Client: The target is YjhB, a NUDIX-family ADP-ribose pyrophosphatase from Actinomycetota. The site mixes hydrophobic patches with charged side chains and exposed backbone. How can a helical minibinder cover the greasy parts while satisfying their polar neighbours?

The target sequence is: MGAASEDRIHRRGARVLLVSHAGDEPRLLMVRGHDPHDTGRYFWFTPGGGLEGGETMRAAAVRELAEETGHVLETHELVGPVWRRTALFDFASRPYTQFEEIYVGLLSHAETRARTAEEWTAIEVETIDEVAWLTQTELRESPIEVFPAPLRESWTWFLEWDGVTRDLGEVDE

The starting binder is: MILKLYYAFLEAKSEEERAKIHKEIKAFYKKNNPDEENSEVARESMEALDAAYEKEIKKQQKKKKKKQ

Computed backbone of the complex, before any changes:
Amino acid sequence: MGAASEDRIHRRGARVLLVSHAGDEPRLLMVRGHDPHDTGRYFWFTPGGGLEGGETMRAAAVRELAEETGHVLETHELVGPVWRRTALFDFASRPYTQFEEIYVGLLSHAETRARTAEEWTAIEVETIDEVAWLTQTELRESPIEVFPAPLRESWTWFLEWDGVTRDLGEVDE
Amino acid sequence: MILKLYYAFLEAKSEEERAKIHKEIKAFYKKNNPDEENSEVARESMEALDAAYEKEIKKQQKKKKKKQ
Repeated sequence: MGAASEDRIHRRGARVLLVSHAGDEPRLLMVRGHDPHDTGRYFWFTPGGGLEGGETMRAAAVRELAEETGHVLETHELVGPVWRRTALFDFASRPYTQFEEIYVGLLSHAETRARTAEEWTAIEVETIDEVAWLTQTELRESPIEVFPAPLRESWTWFLEWDGVTRDLGEVDE
Repeated sequence: MILKLYYAFLEAKSEEERAKIHKEIKAFYKKNNPDEENSEVARESMEALDAAYEKEIKKQQKKKKKKQ
């Protein structure tokens, strides 16, 4: 029995890059959260989380998006997955190994009006502090952590996606 | 660039244009995913696209029925 493997949480998860082109440049819907065991550790992350029951990755992605942000998409409105990766990260004093698929969510022109305070105020999540539309520059220059970390760099991976899912292997975040 | 095609698909003004873009997206997936493993993931994406296309066709049929 390996002591390290007994402490590790293994999850399967799904995430959504929900893109808006309503402004002068693309924005992603990001969630600001904090670590309940590390006062002062804050981060921006894409909507998403672990699979529940026997749901598919696409079903988990749309469920997490709605729970965390109030934005509702159908599974067929997700494009991808663009990335597959195993993210290694620490949260709430525990190490995680999370295999995740990352999708792009396409917001129609009609969906830009879905920005309603009522839907957002109905969301109650223990760790979520804020939901915001952020540009690439805002994420690059963020004073707090950003997950997935590559969002601080060019967004061509998903904005110019070529239809081929990329397997990134294990990544430390 | 496949996302450009997806936006064009969503904004298409005619059934002919939408059908053409639908075929272009599927051709793009098939061309770029020749490997069996990648083809399986691409198949899921194409199935989602097919579902979106069928939903739009049904919506247009309702509009034609109401105009009569």

Consultant: All structures and outcomes here come from computational prediction and may not reflect real binding. Each round makes replacements in the binder and is compared with the template, the best design so far.

Client: The first round makes M1G and N33I, both in loops. M1 grazes target L159, E160 and W161, while N33 hydrogen-bonds to the target backbone at G163. Is this predicted to make a better binder?

Consultant: No, a far worse one. Neither new residue keeps a steady contact, and binder N32 also loses its bond to the backbone of target D162. Isoleucine's side chain cannot hydrogen-bond and glycine may loosen the helix start, but neither can be blamed alone.

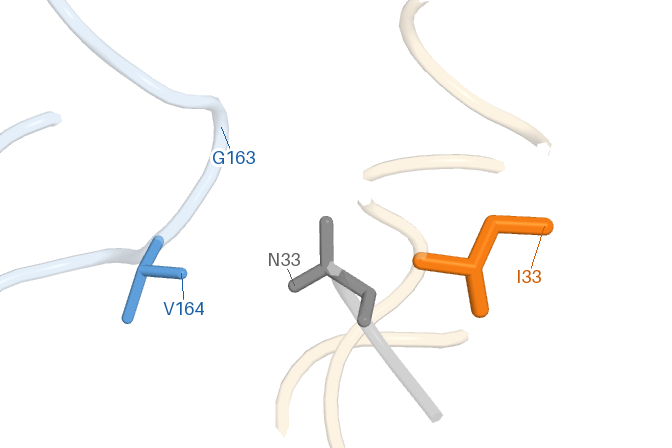
N33I near target G163 and V164, with the old side chain gray, the new one orange and target residues blue. Only one of the repeated predictions is pictured each time, with dashes for its possible hydrogen bonds; only those that persist from model to model count as bonds in the text.

Client: Take V41Y and K55S, in helix 3. V41 rests on target P81 and T165, and K55 forms a salt bridge with target E74. Would the model call the result stronger or weaker?

Consultant: Stronger, so this becomes the template. Y41 keeps valine's contacts and also packs against and hydrogen-bonds to target R84 and E101. S55 gives up the bridge and just brushes target H76. A ring with a polar tip plausibly suits a hydrophobic patch bordered by charges, though the replacements are not tested separately.

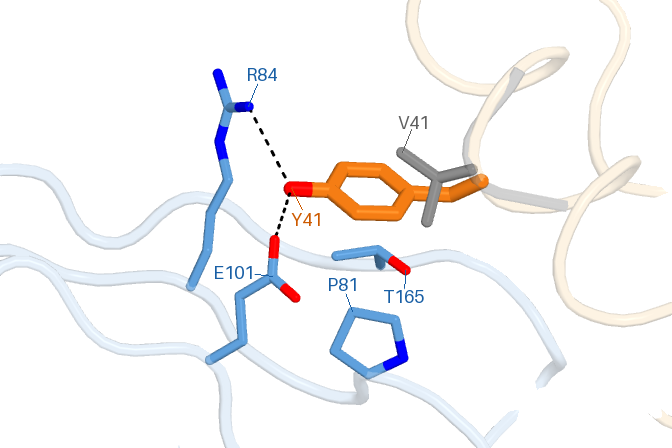
V41Y with target P81, R84, E101 and T165.

Client: In the same helix, A48 lies against target H76 and A52 only grazes it. Characterise the predicted outcome of A48M with A52L.

Consultant: Improved binding, and both carry forward into the template. M48 spans target R58 and H76, while L52 and S55 now pack on H76. Longer nonpolar side chains probably fill space that the alanines leave open.

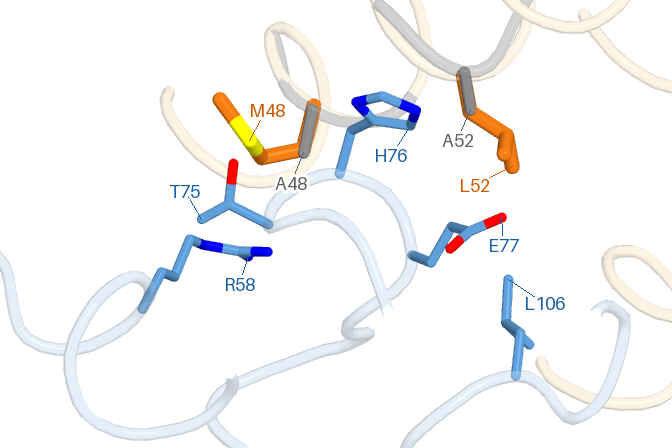
A48M and A52L with target R58, T75, H76, E77 and L106.

Client: Loop residue N38 and K66 in helix 3 have no steady target contact. Would N38H with K66A tighten or loosen the modelled grip?

Consultant: Neither, likely. The new residues also stay off the target, so the template stands.

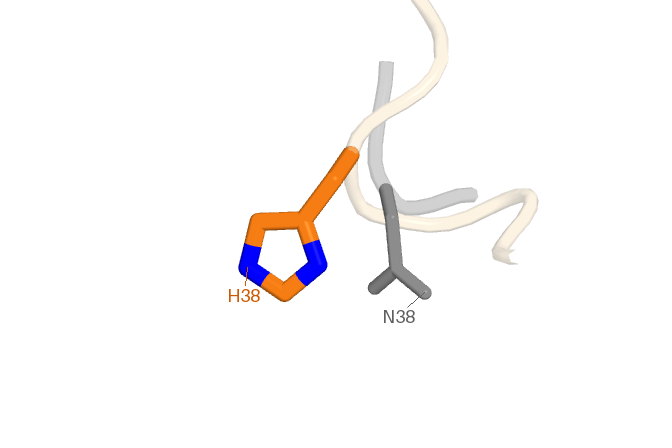
N38H, with no target residue near enough to draw.

Client: Now N38H comes with A51E in helix 3, where the alanine touches target H76. Does that reduce predicted affinity?

Consultant: No, it seems steady, and neither is kept. E51 still packs on H76, and H38 skims target V164 and T165. The added charge finds no salt bridge, which may explain the indifference.

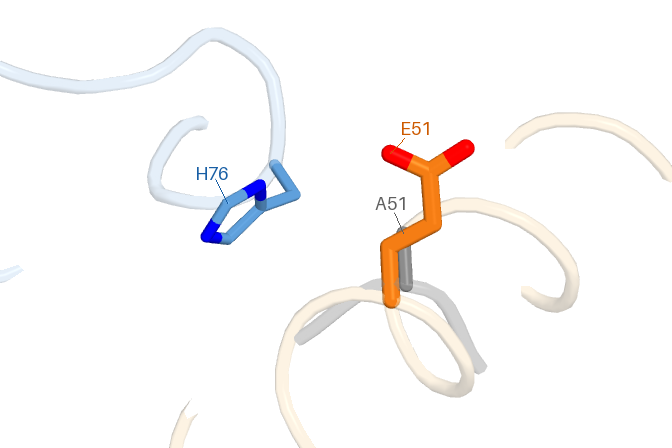
A51E beside target H76.

Client: In helix 2, R18 has no steady contact and N32 bonds to the backbone of target D162. Do R18M and N32L make a better binder in the model?

Consultant: No, it's about the same, so the template stays. M18 remains uninvolved, and L32 packs on target G163 and V164. The backbone bonds from binder positions 32 and 33 disappear, but binder N38 bonds to the backbone of target T165 and binder E37 pairs with target R84. Gains may offset losses.

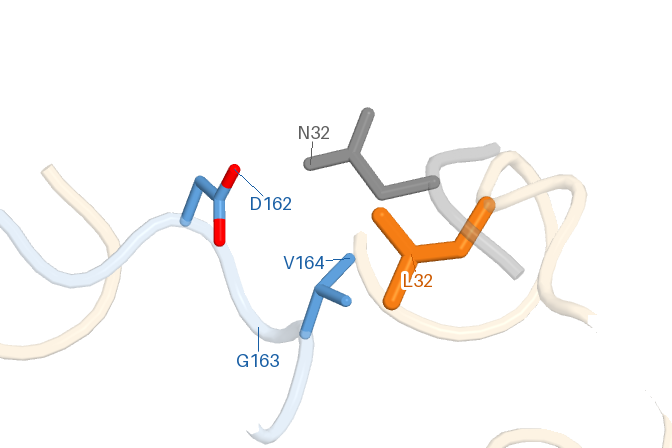
N32L with target D162, G163 and V164.

Client: Y7, in helix 1, lies on target H21 and L106. With Y7R alongside N32L, which again replaces the D162 bonding partner, is predicted binding stronger or weaker?

Consultant: Neither; it is comparable, and both are dropped. R7 leaves L106 but packs on and hydrogen-bonds to H21, apparently an even exchange. L32 rests on target G163, and N33 again loses its backbone bond, so that loss alone probably doesn't explain the first round.

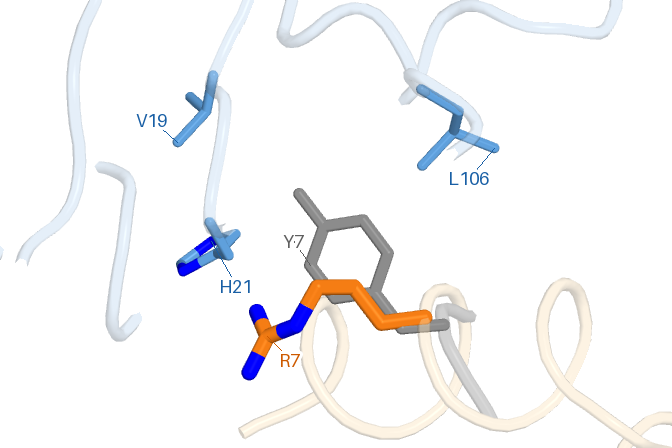
Y7R with target V19, H21 and L106.

Client: In helix 3, E44 forms a salt bridge with target R58, and M48 covers target R58 and H76. How would you characterise the computed outcome of E44Q with M48R?

Consultant: Impaired binding, so the template holds. Q44 has no steady contact, while R48 leaves H76 and puts a positive charge beside R58. Trading attraction for repulsion is the likely cause, though each replacement's share is unknown.

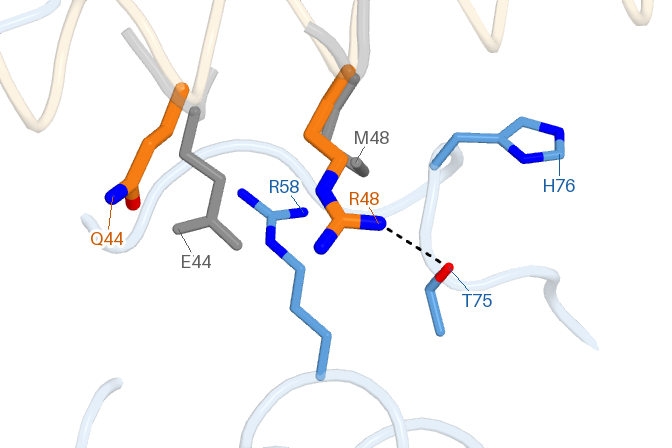
M48R and E44Q with target R58, T75 and H76.

Client: Y7R returns, replacing the ring on target H21 and L106, together with F28I in helix 2, where phenylalanine leans on target D162. Would the predicted grip tighten or loosen?

Consultant: Probably neither, and the template is unchanged. R7 again bonds to H21, while I28 hardly reaches D162. The phenylalanine's contact seems to contribute little.

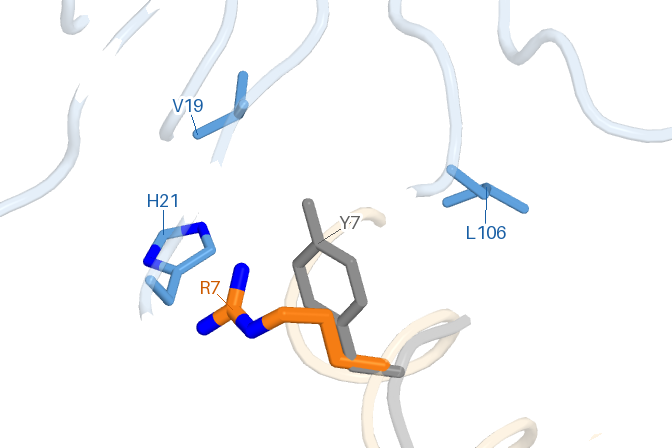
Y7R beside target V19, H21 and L106.

Client: M1 skims target L159 through W161, and F28 contacts target D162. Do M1F and F28V lower the expected affinity?

Consultant: No, it appears to hold level, and neither is adopted. F1 packs on target E160, while V28 only grazes D162. A small gain may balance a small loss, or both may matter little.

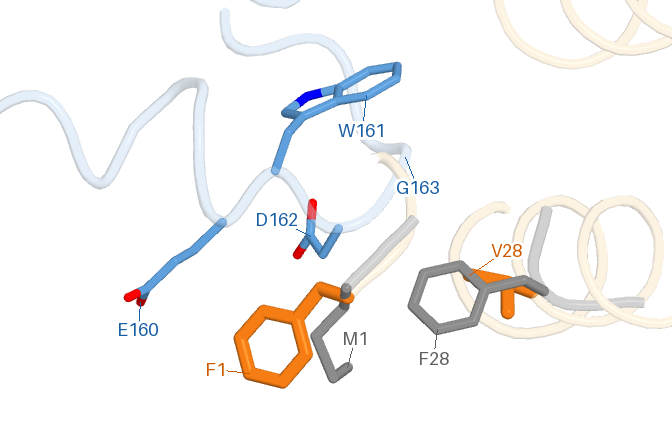
M1F and F28V with target E160, W161, D162 and G163.

Client: This round pairs Y7L, at target H21 and L106, with K59L in helix 3, where lysine forms a salt bridge with target E77. Is the binder predicted to be better?

Consultant: No, it's much the same, so the template remains. L7 keeps only H21, and L59 has no steady contact. That bridge may be worth little, as is common for charge pairs exposed to water.

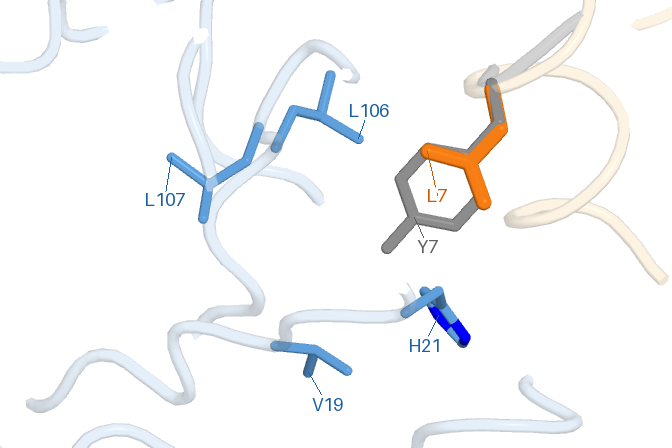
Y7L with target V19, H21, L106 and L107.

Client: F28 sits against target D162, and A51 against target H76. With F28I and A51I, would you expect a stronger or weaker binder?

Consultant: Neither; the prediction is comparable, and both are left behind. I28 barely meets D162. I51 packs on H76 while binder S55 loses that contact, so extra bulk may merely redistribute the packing.

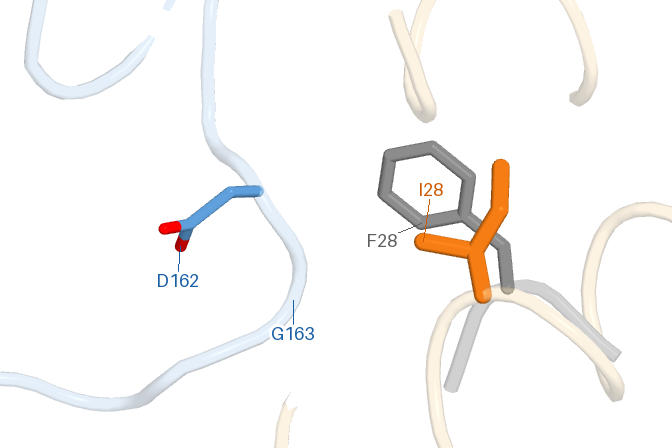
F28I near target D162 and G163.

Client: Y6, in helix 1, covers target V79 and L106, and M48 lies across target R58 and H76. Characterise the modelled outcome of Y6L with M48W.

Consultant: Greatly impaired binding, and the template stays. L6 keeps both partners, but W48 trades H76 for V79. Binder E44 loses its bridge to R58, and Y41 loses its hold on target E101. The bulky indole may displace helix 3, although Y6L could contribute too.

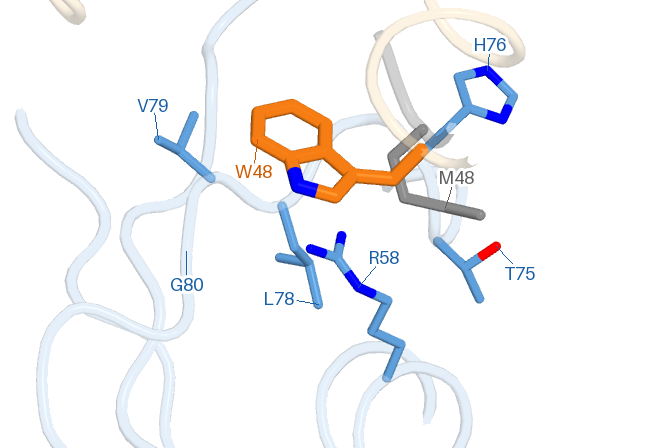
M48W with target R58, T75, H76, L78, V79 and G80.

Client: I2, in helix 1, packs on target W161, and N32 bonds to the backbone of target D162. Would I2L with N32Q tighten or loosen the computed grip?

Consultant: Neither, most likely, so they aren't retained. L2 still meets W161 and Q32 keeps the bond, presumably because each preserves the original chemistry.

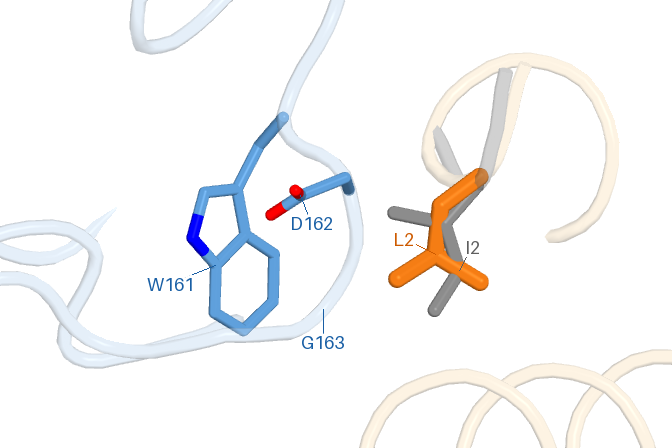
I2L with target W161, D162 and G163.

Client: L10, in helix 1, touches target L106 and S108, and F28 touches target D162. Do L10K and F28Y reduce affinity in the prediction?

Consultant: No, it looks steady, and the template stands. K10 exchanges its packing for a salt bridge with target E77, perhaps an equal trade, while Y28 keeps the D162 contact.

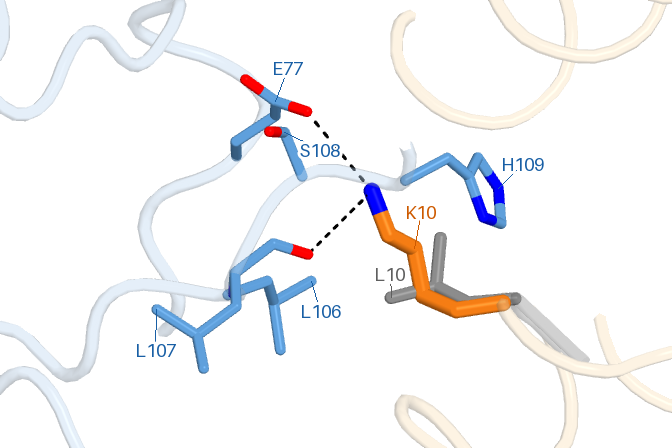
L10K with target E77, L106, L107, S108 and H109.

Client: Which design is best overall?

Consultant: The template carrying V41Y, A48M, A52L and K55S. It is predicted to bind far better than the start, with a confidently modelled interface.

Its sequence is: MILKLYYAFLEAKSEEERAKIHKEIKAFYKKNNPDEENSEYARESMEMLDALYESEIKKQQKKKKKKQ

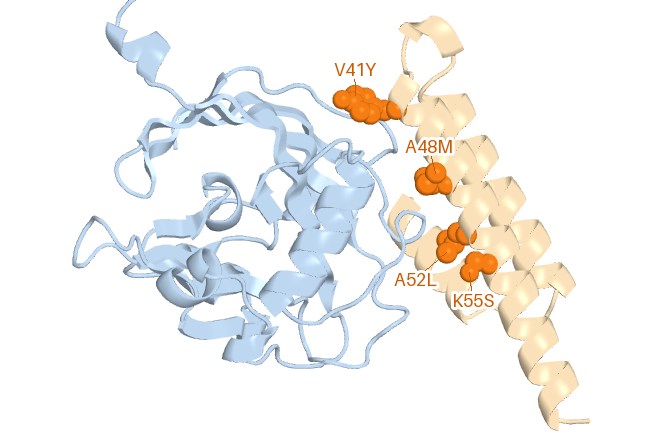
The final complex, with the target pale blue, the binder pale orange and side chains that differ from the start as orange spheres.

Client: What does this target want from a binder?

Consultant: The predictions favor hydrophobic side chains at binder positions 2, 3 and 6, over target W161, L159, V104, V79 and L106, with Y29 also on W161. In helix 3, they favor tyrosine at 41, packing on target P81 and bonding to E101, an acid at 44 facing target R58, and methionine at 48 with leucine at 52 around target H76. Binder S45, N32 and N33 bond to exposed target backbone, though the asparagines' bonds appear exchangeable for other contacts. Positions 7, 10, 28, 51 and 59 tolerate the alternatives tried.

On paired evidence only, the predictions argue against combining M1G with N33I, and against arginine or tryptophan at 48. Both designs with those residues at 48 lose that position's packing on target H76 and the bridge from binder position 44 to target R58.